Client: Here is the target, a Roadblock/LAMTOR2 domain-containing protein from a Candidatus Helarchaeota archaeon, possibly just one domain of it: MSYDDLVNNIMTQNPSITAIAIESNGSIIYQTSNWDLSGDLSSVIGIWSSSQGGGSLNIQGIKYICLEVIPERLIATNVKGQGHIVAFKGNSGNRIITYVSPDGDTRGALAVLTELAAYF

And here is the starting nanobody: QVQLVESGGGLVQAGGSLRLSCGASGTNIAAYSMGWYRQASGKQRELVASISRLGSTEYADSVKGRFTISRDNAKNTVYLQMNSLKPEDTAVYYCKASQYIGSRTIEYWGQGTQVTVSS

The two are predicted to dock like this:
């Protein structure tokens, strides 16, 4: 499954996921045209690799408070209703980082990524 | 390089029907709210119909009960079924895709298709 096909599958299953980036070994290997994480990636990975003390992310000028950070996944939300970040580590070790619209369900987004973990 | 391309416009007699299509490329419309707007000669562009990512619809009062917006995400296409057409429906019809990413609104517009309703 190509990354284009994977991303189309994800967004079709959960239309509240409106932007996606895929990371491998510290680099963006795919991202949707509406989102550019290249300037924020190192801080996201840094927070994800840290201890379970919480924290916050800044992505393209928006602050997200981490709600859950474990090696397998990261969930964060903007407390002003500007959306959510749901991210997951696939079976190959690549990490998928998604933006979820404010009206979206972060657990529903996580479920889609978990189901497709064999493909990234 | 997102593109929206409208088709299905043309000349039709009053009381007739047309179906407009808006095909998208370079993106997946499942992530977008989609809309049809129209602009008659000498007038401002106005909303005709919109459909959210989750399928919720909105219509201008002037077209309620006559026009239906729908989306087929598998074909990356949005439609406008126009029934019981009136001369006042004559306009260029534009497809719009929009989405929200954080505090940013992203919009794309098609080039438009002419609909002419003769009396």
């Amino acid at each position: 499954m190509s990354y284009d096909d994977l991303v189309n599958n994800i967004m079709t299953q959960n239309p509240s996921i409106t932007a996606i980036a895929i990371e491998s070994n510290g680099s963006i290997i795919y991202q949707t045209s509406n989102w550019d994480l290249s300037g924020d990636l190192s801080s996201v990975i840094g927070i994800w690799s840290s201890s379970q003390g919480g924290g916050s992310l800044n992505i393209q000028g928006i602050k997200y408070i981490c709600l859950e950070v474990i090696p397998e996944r990261l969930i964060a939300t903007n407390v002003k209703g500007q959306g959510h970040i749901v991210a997951f580590k696939g079976n190959s070790g690549n990490r998928i980082i998604t933006y979820v619209s404010p009206d979206g369900d972060t657990r529903g987004a996580l479920a889609v990524l978990t189901e497709l973990a064999a493909y990234f | 390089q997102v593109q929206l391309v409208e088709s299905g416009g043309g000349l039709v007699q009053a009381g007739g029907s047309l179906r407009l299509s808006c095909g998208a490329s370079g993106t997946n419309i499942a992530a977008y709210s989609m809309g049809w707007y129209r602009q008659a000669s000498g007038k401002q562009r106005e909303l005709v119909a919109s459909i959210s990512r989750l399928g919720s619809t909105e219509y201008a009062d002037s077209v309620k009960g006559r026009f239906t917006i729908s989306r087929d995400n598998a074909k990356n296409t949005v439609y406008l079924q126009m029934n019981s057409l009136k001369p006042e429906d004559t306009a260029v019809y534009y497809c719009k895709a929009s989405q929200y990413i954080g505090s940013r609104t992203i919009e794309y517009w098609g080039q438009g298709t002419q609909v002419t309703v003769s009396s």

What is the site like?

Consultant: It spans a helix carrying the target's Val7, Asn8 and Met11, loops carrying Pro15, Asn34, Trp35 and Gln60, and strands carrying Thr18, Ile62, Tyr64 and Tyr99. Numbering is sequential along each chain, with no antibody scheme. All the structures and binding effects here are predicted, and none is measured.

Client: What happens with Gly102 to Ser, in the binder's CDR3?

Consultant: The variant ranks worse, so the start remains the running best. Neither design settles into a reliable pose, which leaves no contacts to explain the difference.

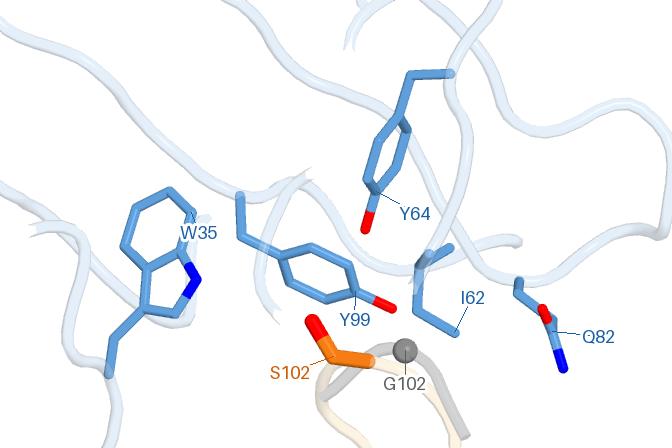
Gly102 to Ser near the target's Trp35, Tyr64 and Tyr99, with the old side chain gray, the new one orange and target residues blue. Throughout, dashed lines are the polar contacts of just the one model drawn; some don't hold up in repeat predictions, and the text doesn't count them.

Client: And Asn28 to Leu, in CDR1?

Consultant: That is computed to be favorable and becomes the running best. Where the pose was uncertain, Leu28 now rests against Val7 and Asn8 of the target helix. A nonpolar side chain probably covers that valine better than an amide does.

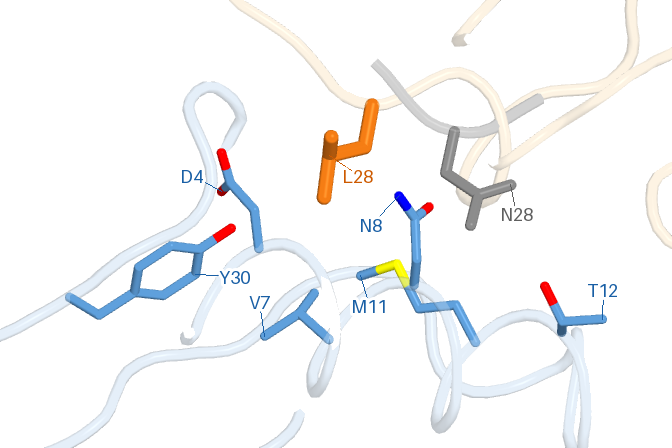
Asn28 to Leu beside the target's Val7, Asn8 and Met11.

Client: What about Gly102 to Gln?

Consultant: The modelled interaction gets stronger, and Gln102 is kept. Glycine offers only a backbone hydrogen bond to the target's Tyr99. Glutamine retains it, lies against the target's Ile62 and Tyr99, and hydrogen-bonds to the backbone of Ile59. Its length plausibly lets it cover nonpolar surface while reaching a polar partner.

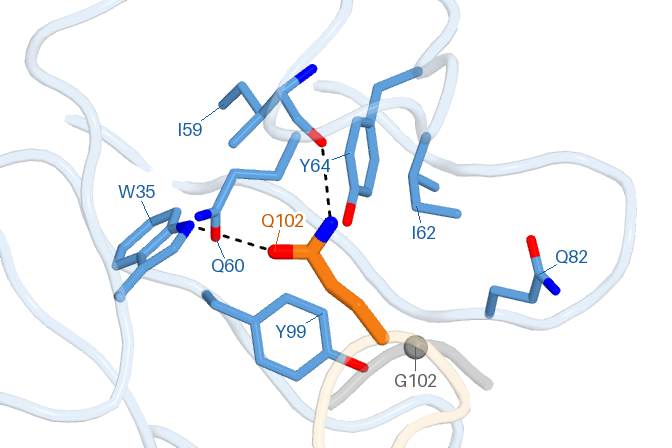
Gly102 to Gln among the target's Ile59, Ile62, Tyr64 and Tyr99.

Client: How does Tyr100 to Glu fare, in the same loop?

Consultant: It ranks better and is carried forward. The tyrosine has no consistent contact with the target, and the glutamate only grazes the target's Thr18, so the contacts leave this gain unexplained.

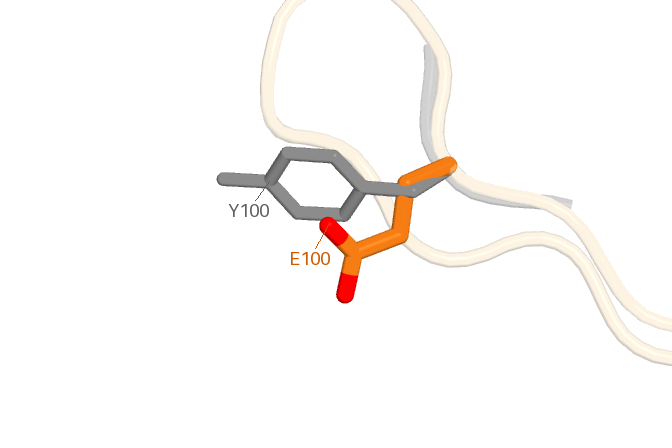
Tyr100 to Glu, with no target residue near enough to draw.

Client: Suppose Ala30 becomes Val, in CDR1.

Consultant: This is predicted to stabilize the complex, giving a new running best. Alanine touches the target's Met11, while valine also reaches Asn8. The extra cover on the helix may outweigh what is lost elsewhere: binder Ala31 and Arg53 leave the target's Thr18, and framework Asn73 loses its backbone hydrogen bond to Asn8.

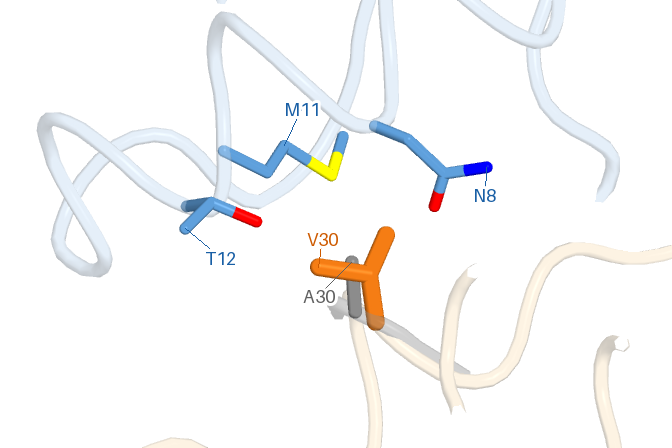
Ala30 to Val against the target's Asn8, Met11 and Thr12.

Client: What if Gln102 goes back to Gly?

Consultant: The modelled interaction gets weaker, so glutamine stays. Glycine keeps the backbone bond to the target's Tyr99 but gives up packing against Ile62 and Tyr99, along with hydrogen bonds to the Ile59 backbone and Tyr64. Binder Arg53 regains the target's Thr18, apparently too little to compensate.

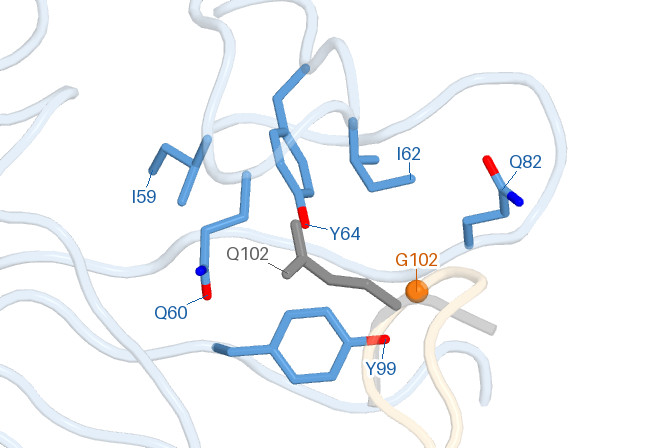
Gln102 to Gly near the target's Ile59, Ile62, Tyr64 and Tyr99.

Client: And Ala31 to Tyr, in CDR1?

Consultant: It ranks about the same, and Ala31 stays. Both side chains touch the target's Met11. Tyrosine also meets Thr32 and Asn34 and hydrogen-bonds to the Ser33 backbone, so added contacts need not bring a predicted gain.

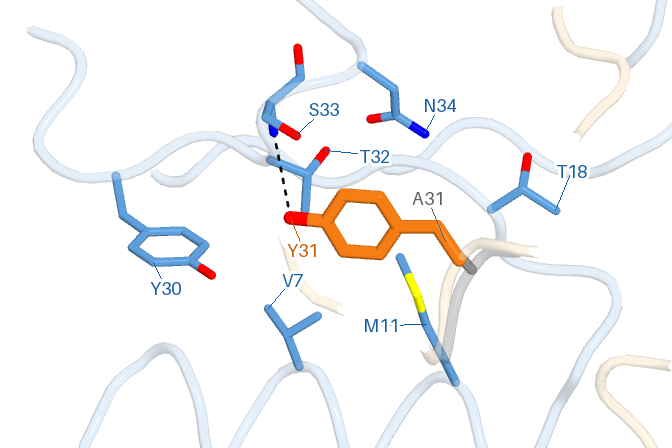
Ala31 to Tyr near the target's Met11, Thr32, Ser33 and Asn34.

Client: What do Gly26 to Tyr and Leu28 to Met do together in CDR1?

Consultant: The pair is computed to be strongly unfavorable and is dropped. Position 26 only brushes the target's Ser33 either way. Leu28 lies against the target's Asp4 and Val7, whereas methionine meets Val7 and Asn8. Binder Val30 loses Asn8, though Gln102 gains a hydrogen bond to the target's Trp35. The fit along the helix may be disturbed, but neither change can be singled out.

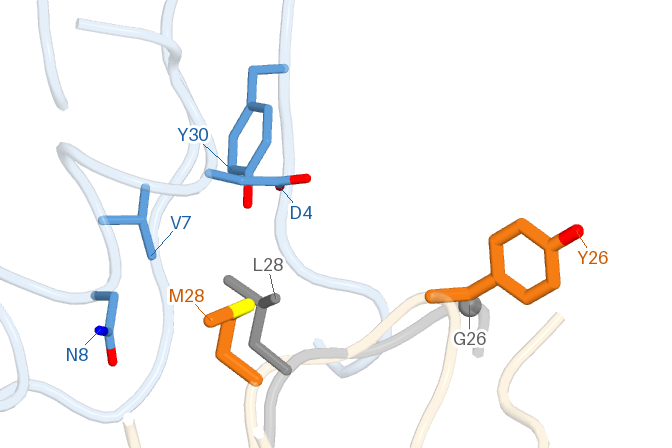
Leu28 to Met, made with Gly26 to Tyr, by the target's Asp4, Val7 and Asn8.

Client: How about Gln102 to Val?

Consultant: It ranks far worse, and the running best is unchanged. Valine still packs against the target's Ile62 and Tyr99 and adds Gln82, but the position's hydrogen bonds to Ile59, Tyr64 and Tyr99 all disappear. A new bond from binder Gln99 to the target's Thr18 backbone does not rescue it. Nonpolar bulk alone seems insufficient here.

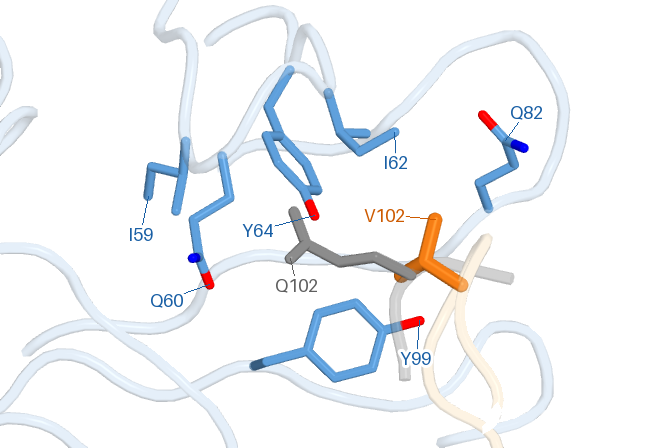
Gln102 to Val among the target's Ile62, Gln82 and Tyr99.

Client: What of Ile101 to Ala, next door?

Consultant: The modelled interaction gets much weaker, so Ile101 stays. Both residues touch the target's Tyr99, so the contact partner does not explain the drop. Alanine may simply bury too little nonpolar surface.

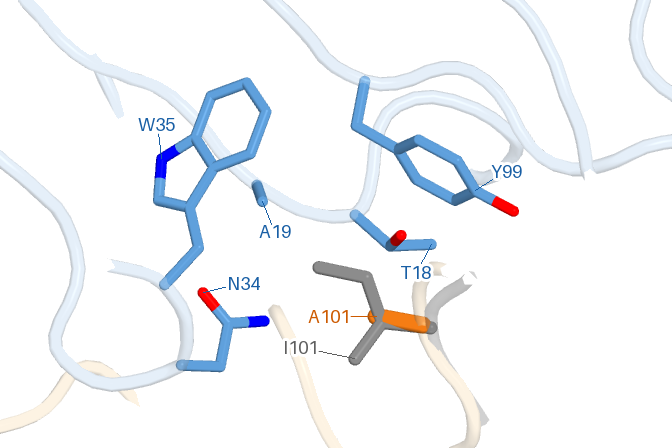
Ile101 to Ala near the target's Ala19, Trp35 and Tyr99.

Client: And Ile101 to Val with Ile106 to Phe, both in CDR3?

Consultant: Together they are predicted to stabilize the complex, and both join the running best. Position 101 shifts from the target's Tyr99 to Ala19 and Trp35, a nonpolar setting suited to valine, while 106 stays against Asn34. The target's Thr18 gains packing from binder Arg53 and backbone-mediated hydrogen bonds with binder Gln99 and Glu100, though Gln99 stops packing against Asn34. The loop may sit better, but the credit cannot be divided.

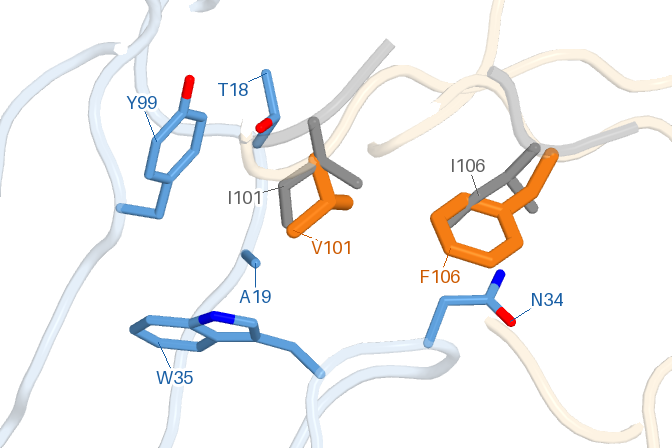
Ile101 to Val and Ile106 to Phe by the target's Ala19, Asn34, Trp35 and Tyr99.

Client: What does Arg53 to His do, in CDR2?

Consultant: It is computed to be unfavorable and is not kept. Arginine hydrogen-bonds to the backbone of the target's Pro15 and Ile17 and lies against Pro15 and Thr18. Histidine holds only the Pro15 contacts, and binder Glu100 loses its backbone bond to Thr18 amid other shifts. The shorter ring probably cannot span this loop as arginine does.

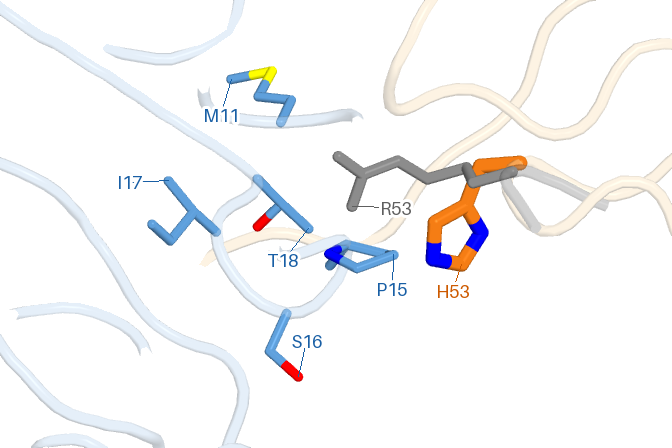
Arg53 to His beside the target's Pro15, Ile17 and Thr18.

Client: And Glu58 to Asp, also in CDR2?

Consultant: The modelled interaction is essentially unchanged, and Glu58 remains. Neither residue makes lasting contact with the target, and the charge is the same.

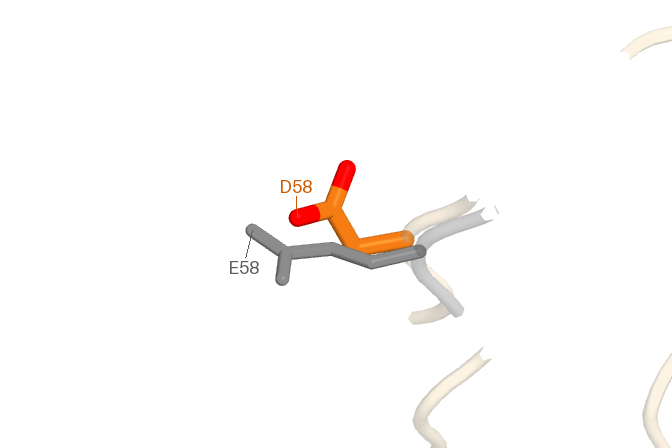
Glu58 to Asp, with no target residue close enough to show.

Client: What about Arg53 to Gly with Arg104 to Val, in CDR2 and CDR3?

Consultant: That variant ranks far worse and is discarded. Gly53 merely skims the target's Pro15, giving up the hydrogen bonds and packing of arginine. Val104 lacks the bond that Arg104 makes to the target's Gln60, and binder Tyr108 loses one to Asn34. Some new CDR3 packing does not make up for this. Losing either arginine, or both, could be responsible.

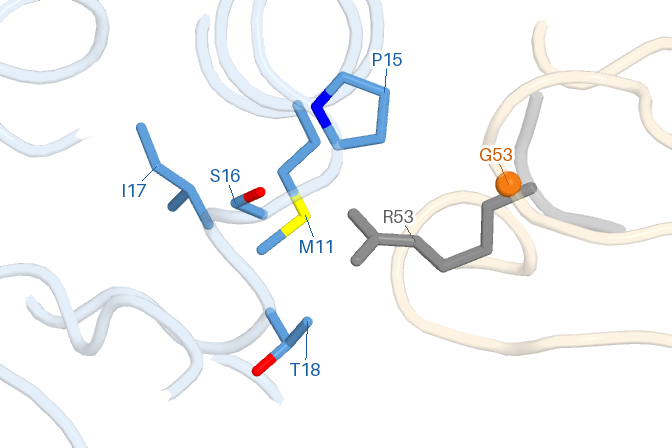
Arg53 to Gly near the target's Pro15, Ile17 and Thr18.

Client: How does Gln102 to Gly fare in the present running best?

Consultant: It is predicted to destabilize the complex greatly, so Gln102 stays. Glutamine here hydrogen-bonds to the target's Trp35, Tyr64 and Ile59 backbone and packs against Ile62 and Tyr99. Glycine manages only a backbone bond to Tyr99. CDR1 shifts too, with binder Thr27 losing its bond to the target's Ser33, which suggests that Gln102 helps hold the whole pose.

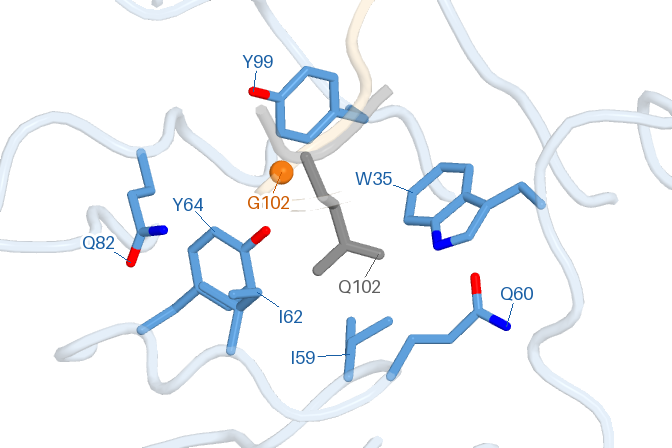
Gln102 to Gly among the target's Trp35, Ile59, Tyr64 and Tyr99.

Client: And Tyr32 to Ser, in CDR1?

Consultant: That is computed to be neutral, and Tyr32 is retained. Serine loses the tyrosine's hydrogen bonds to the target's Ser33 and Asn34, and binder Gln99 and Tyr108 lose bonds too. Meanwhile, binder Gln99 and Val101 settle against Asn34, perhaps offsetting the loss.

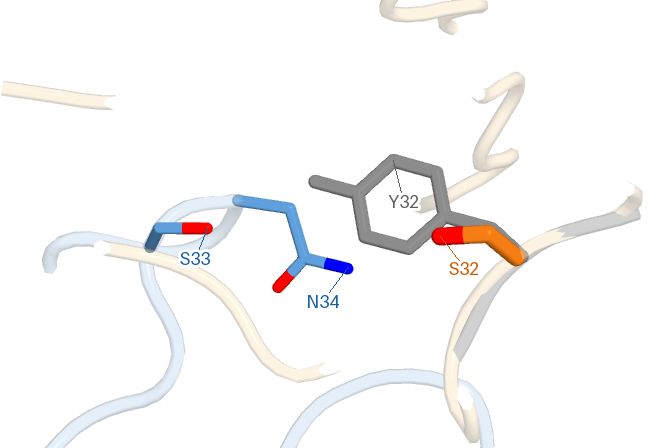
Tyr32 to Ser beside the target's Ser33 and Asn34.

Client: What if Glu100 returns to Tyr and Gln102 to Gly together?

Consultant: The modelled interaction gets far weaker, and neither reversal is kept. No dependable pose remains. Gone are the contacts of Gln102 and the hydrogen bonds that Glu100 by now makes to the target's Thr18, through its own backbone, and to Tyr99. Since Gly102 alone is already very costly, the share due to Tyr100 is unclear.

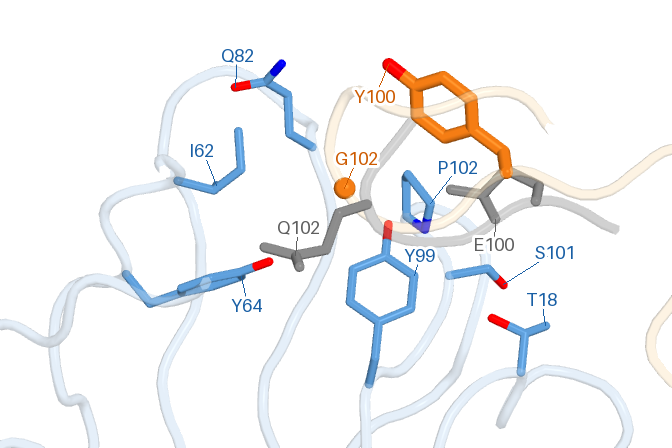
Glu100 to Tyr and Gln102 to Gly near the target's Thr18, Tyr64 and Tyr99.

Client: How about Ala31 to Ser with Arg53 to Tyr?

Consultant: The pair ranks far worse, leaving the running best as it is. Position 31 trades the target's Met11 for glancing contact with Pro15, Ile17 and Thr18. Tyr53 lies against the target's Pro15 and Ser16 and hydrogen-bonds to its Ser101, but lacks arginine's bonds to the loop backbone. Binder Leu28 leaves the target's Asp4 and Val7 for Asn8, suggesting that CDR1 slides along the helix. Either change might drive this.

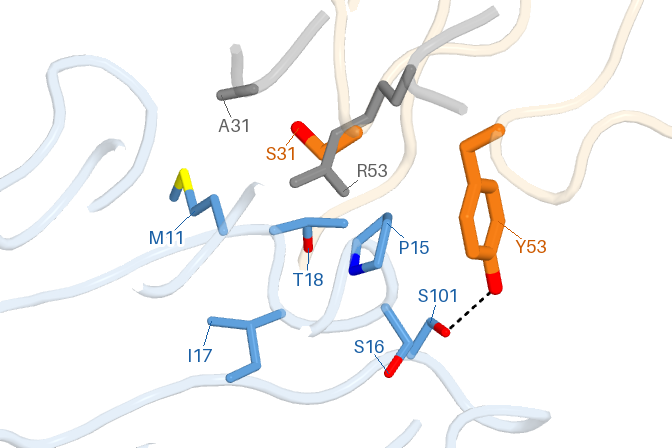
Ala31 to Ser and Arg53 to Tyr by the target's Met11, Pro15, Ser16 and Ser101.

Client: And Val30 to Pro with Gln99 to Thr, in CDR1 and CDR3?

Consultant: These are computed to be favorable, and both enter the running best. Proline keeps valine's contacts with the target's Asn8 and Met11. Threonine gives up glutamine's hydrogen bonds to the target's Thr18 backbone and Asn34, staying only faintly in touch. Binder Gly26 gains a backbone bond to the target's Ser33 and Ala31 reaches Thr18, while binder Tyr32 and Arg53 lose bonds to Ser33 and Ile17 respectively. Proline may stiffen CDR1 helpfully, but neither change is tested alone.

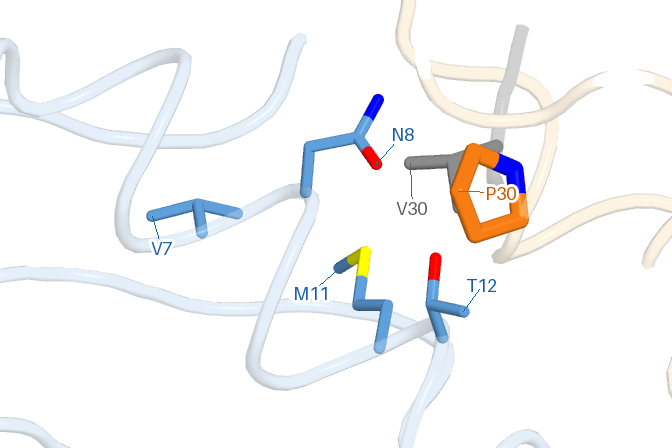
Val30 to Pro against the target's Asn8 and Met11.

Client: Which design is best overall?

Consultant: That variant, which ranks far better than the start and has a confidently predicted interface. It carries Leu28, Pro30, Thr99, Glu100, Val101, Gln102 and Phe106: QVQLVESGGGLVQAGGSLRLSCGASGTLIPAYSMGWYRQASGKQRELVASISRLGSTEYADSVKGRFTISRDNAKNTVYLQMNSLKPEDTAVYYCKASTEVQSRTFEYWGQGTQVTVSS

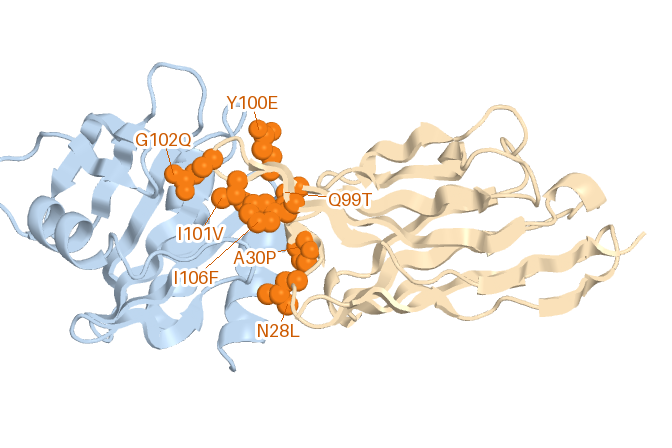
The final complex, with the target pale blue, the binder pale orange and side chains that differ from the start as orange spheres.

Client: So what does this target want from a binder?

Consultant: The predictions most clearly favor glutamine at binder position 102, long enough to pack against the target's Ile62 and Tyr99 and polar enough to bond with Trp35, Tyr64 and the Ile59 backbone. Beside it, they favor a branched nonpolar residue at 101, near the target's Ala19, Trp35 and Tyr99, and glutamate over tyrosine at 100.

On the target helix, they favor nonpolar cover of Val7, Asn8 and Met11, with leucine at binder 28 and valine or proline at 30. Arginine at binder 53 suits the backbone around the target's Pro15. Binder Arg104, at the target's Gln60, and Phe106, at Asn34, complete the interface, though neither is tested alone.

They disfavor glycine, serine or valine at 102, alanine at 101, and histidine at 53, where glycine and tyrosine also fare badly in paired changes. Binder positions 31, 32 and 58 tolerate the single changes tried, with no predicted gain.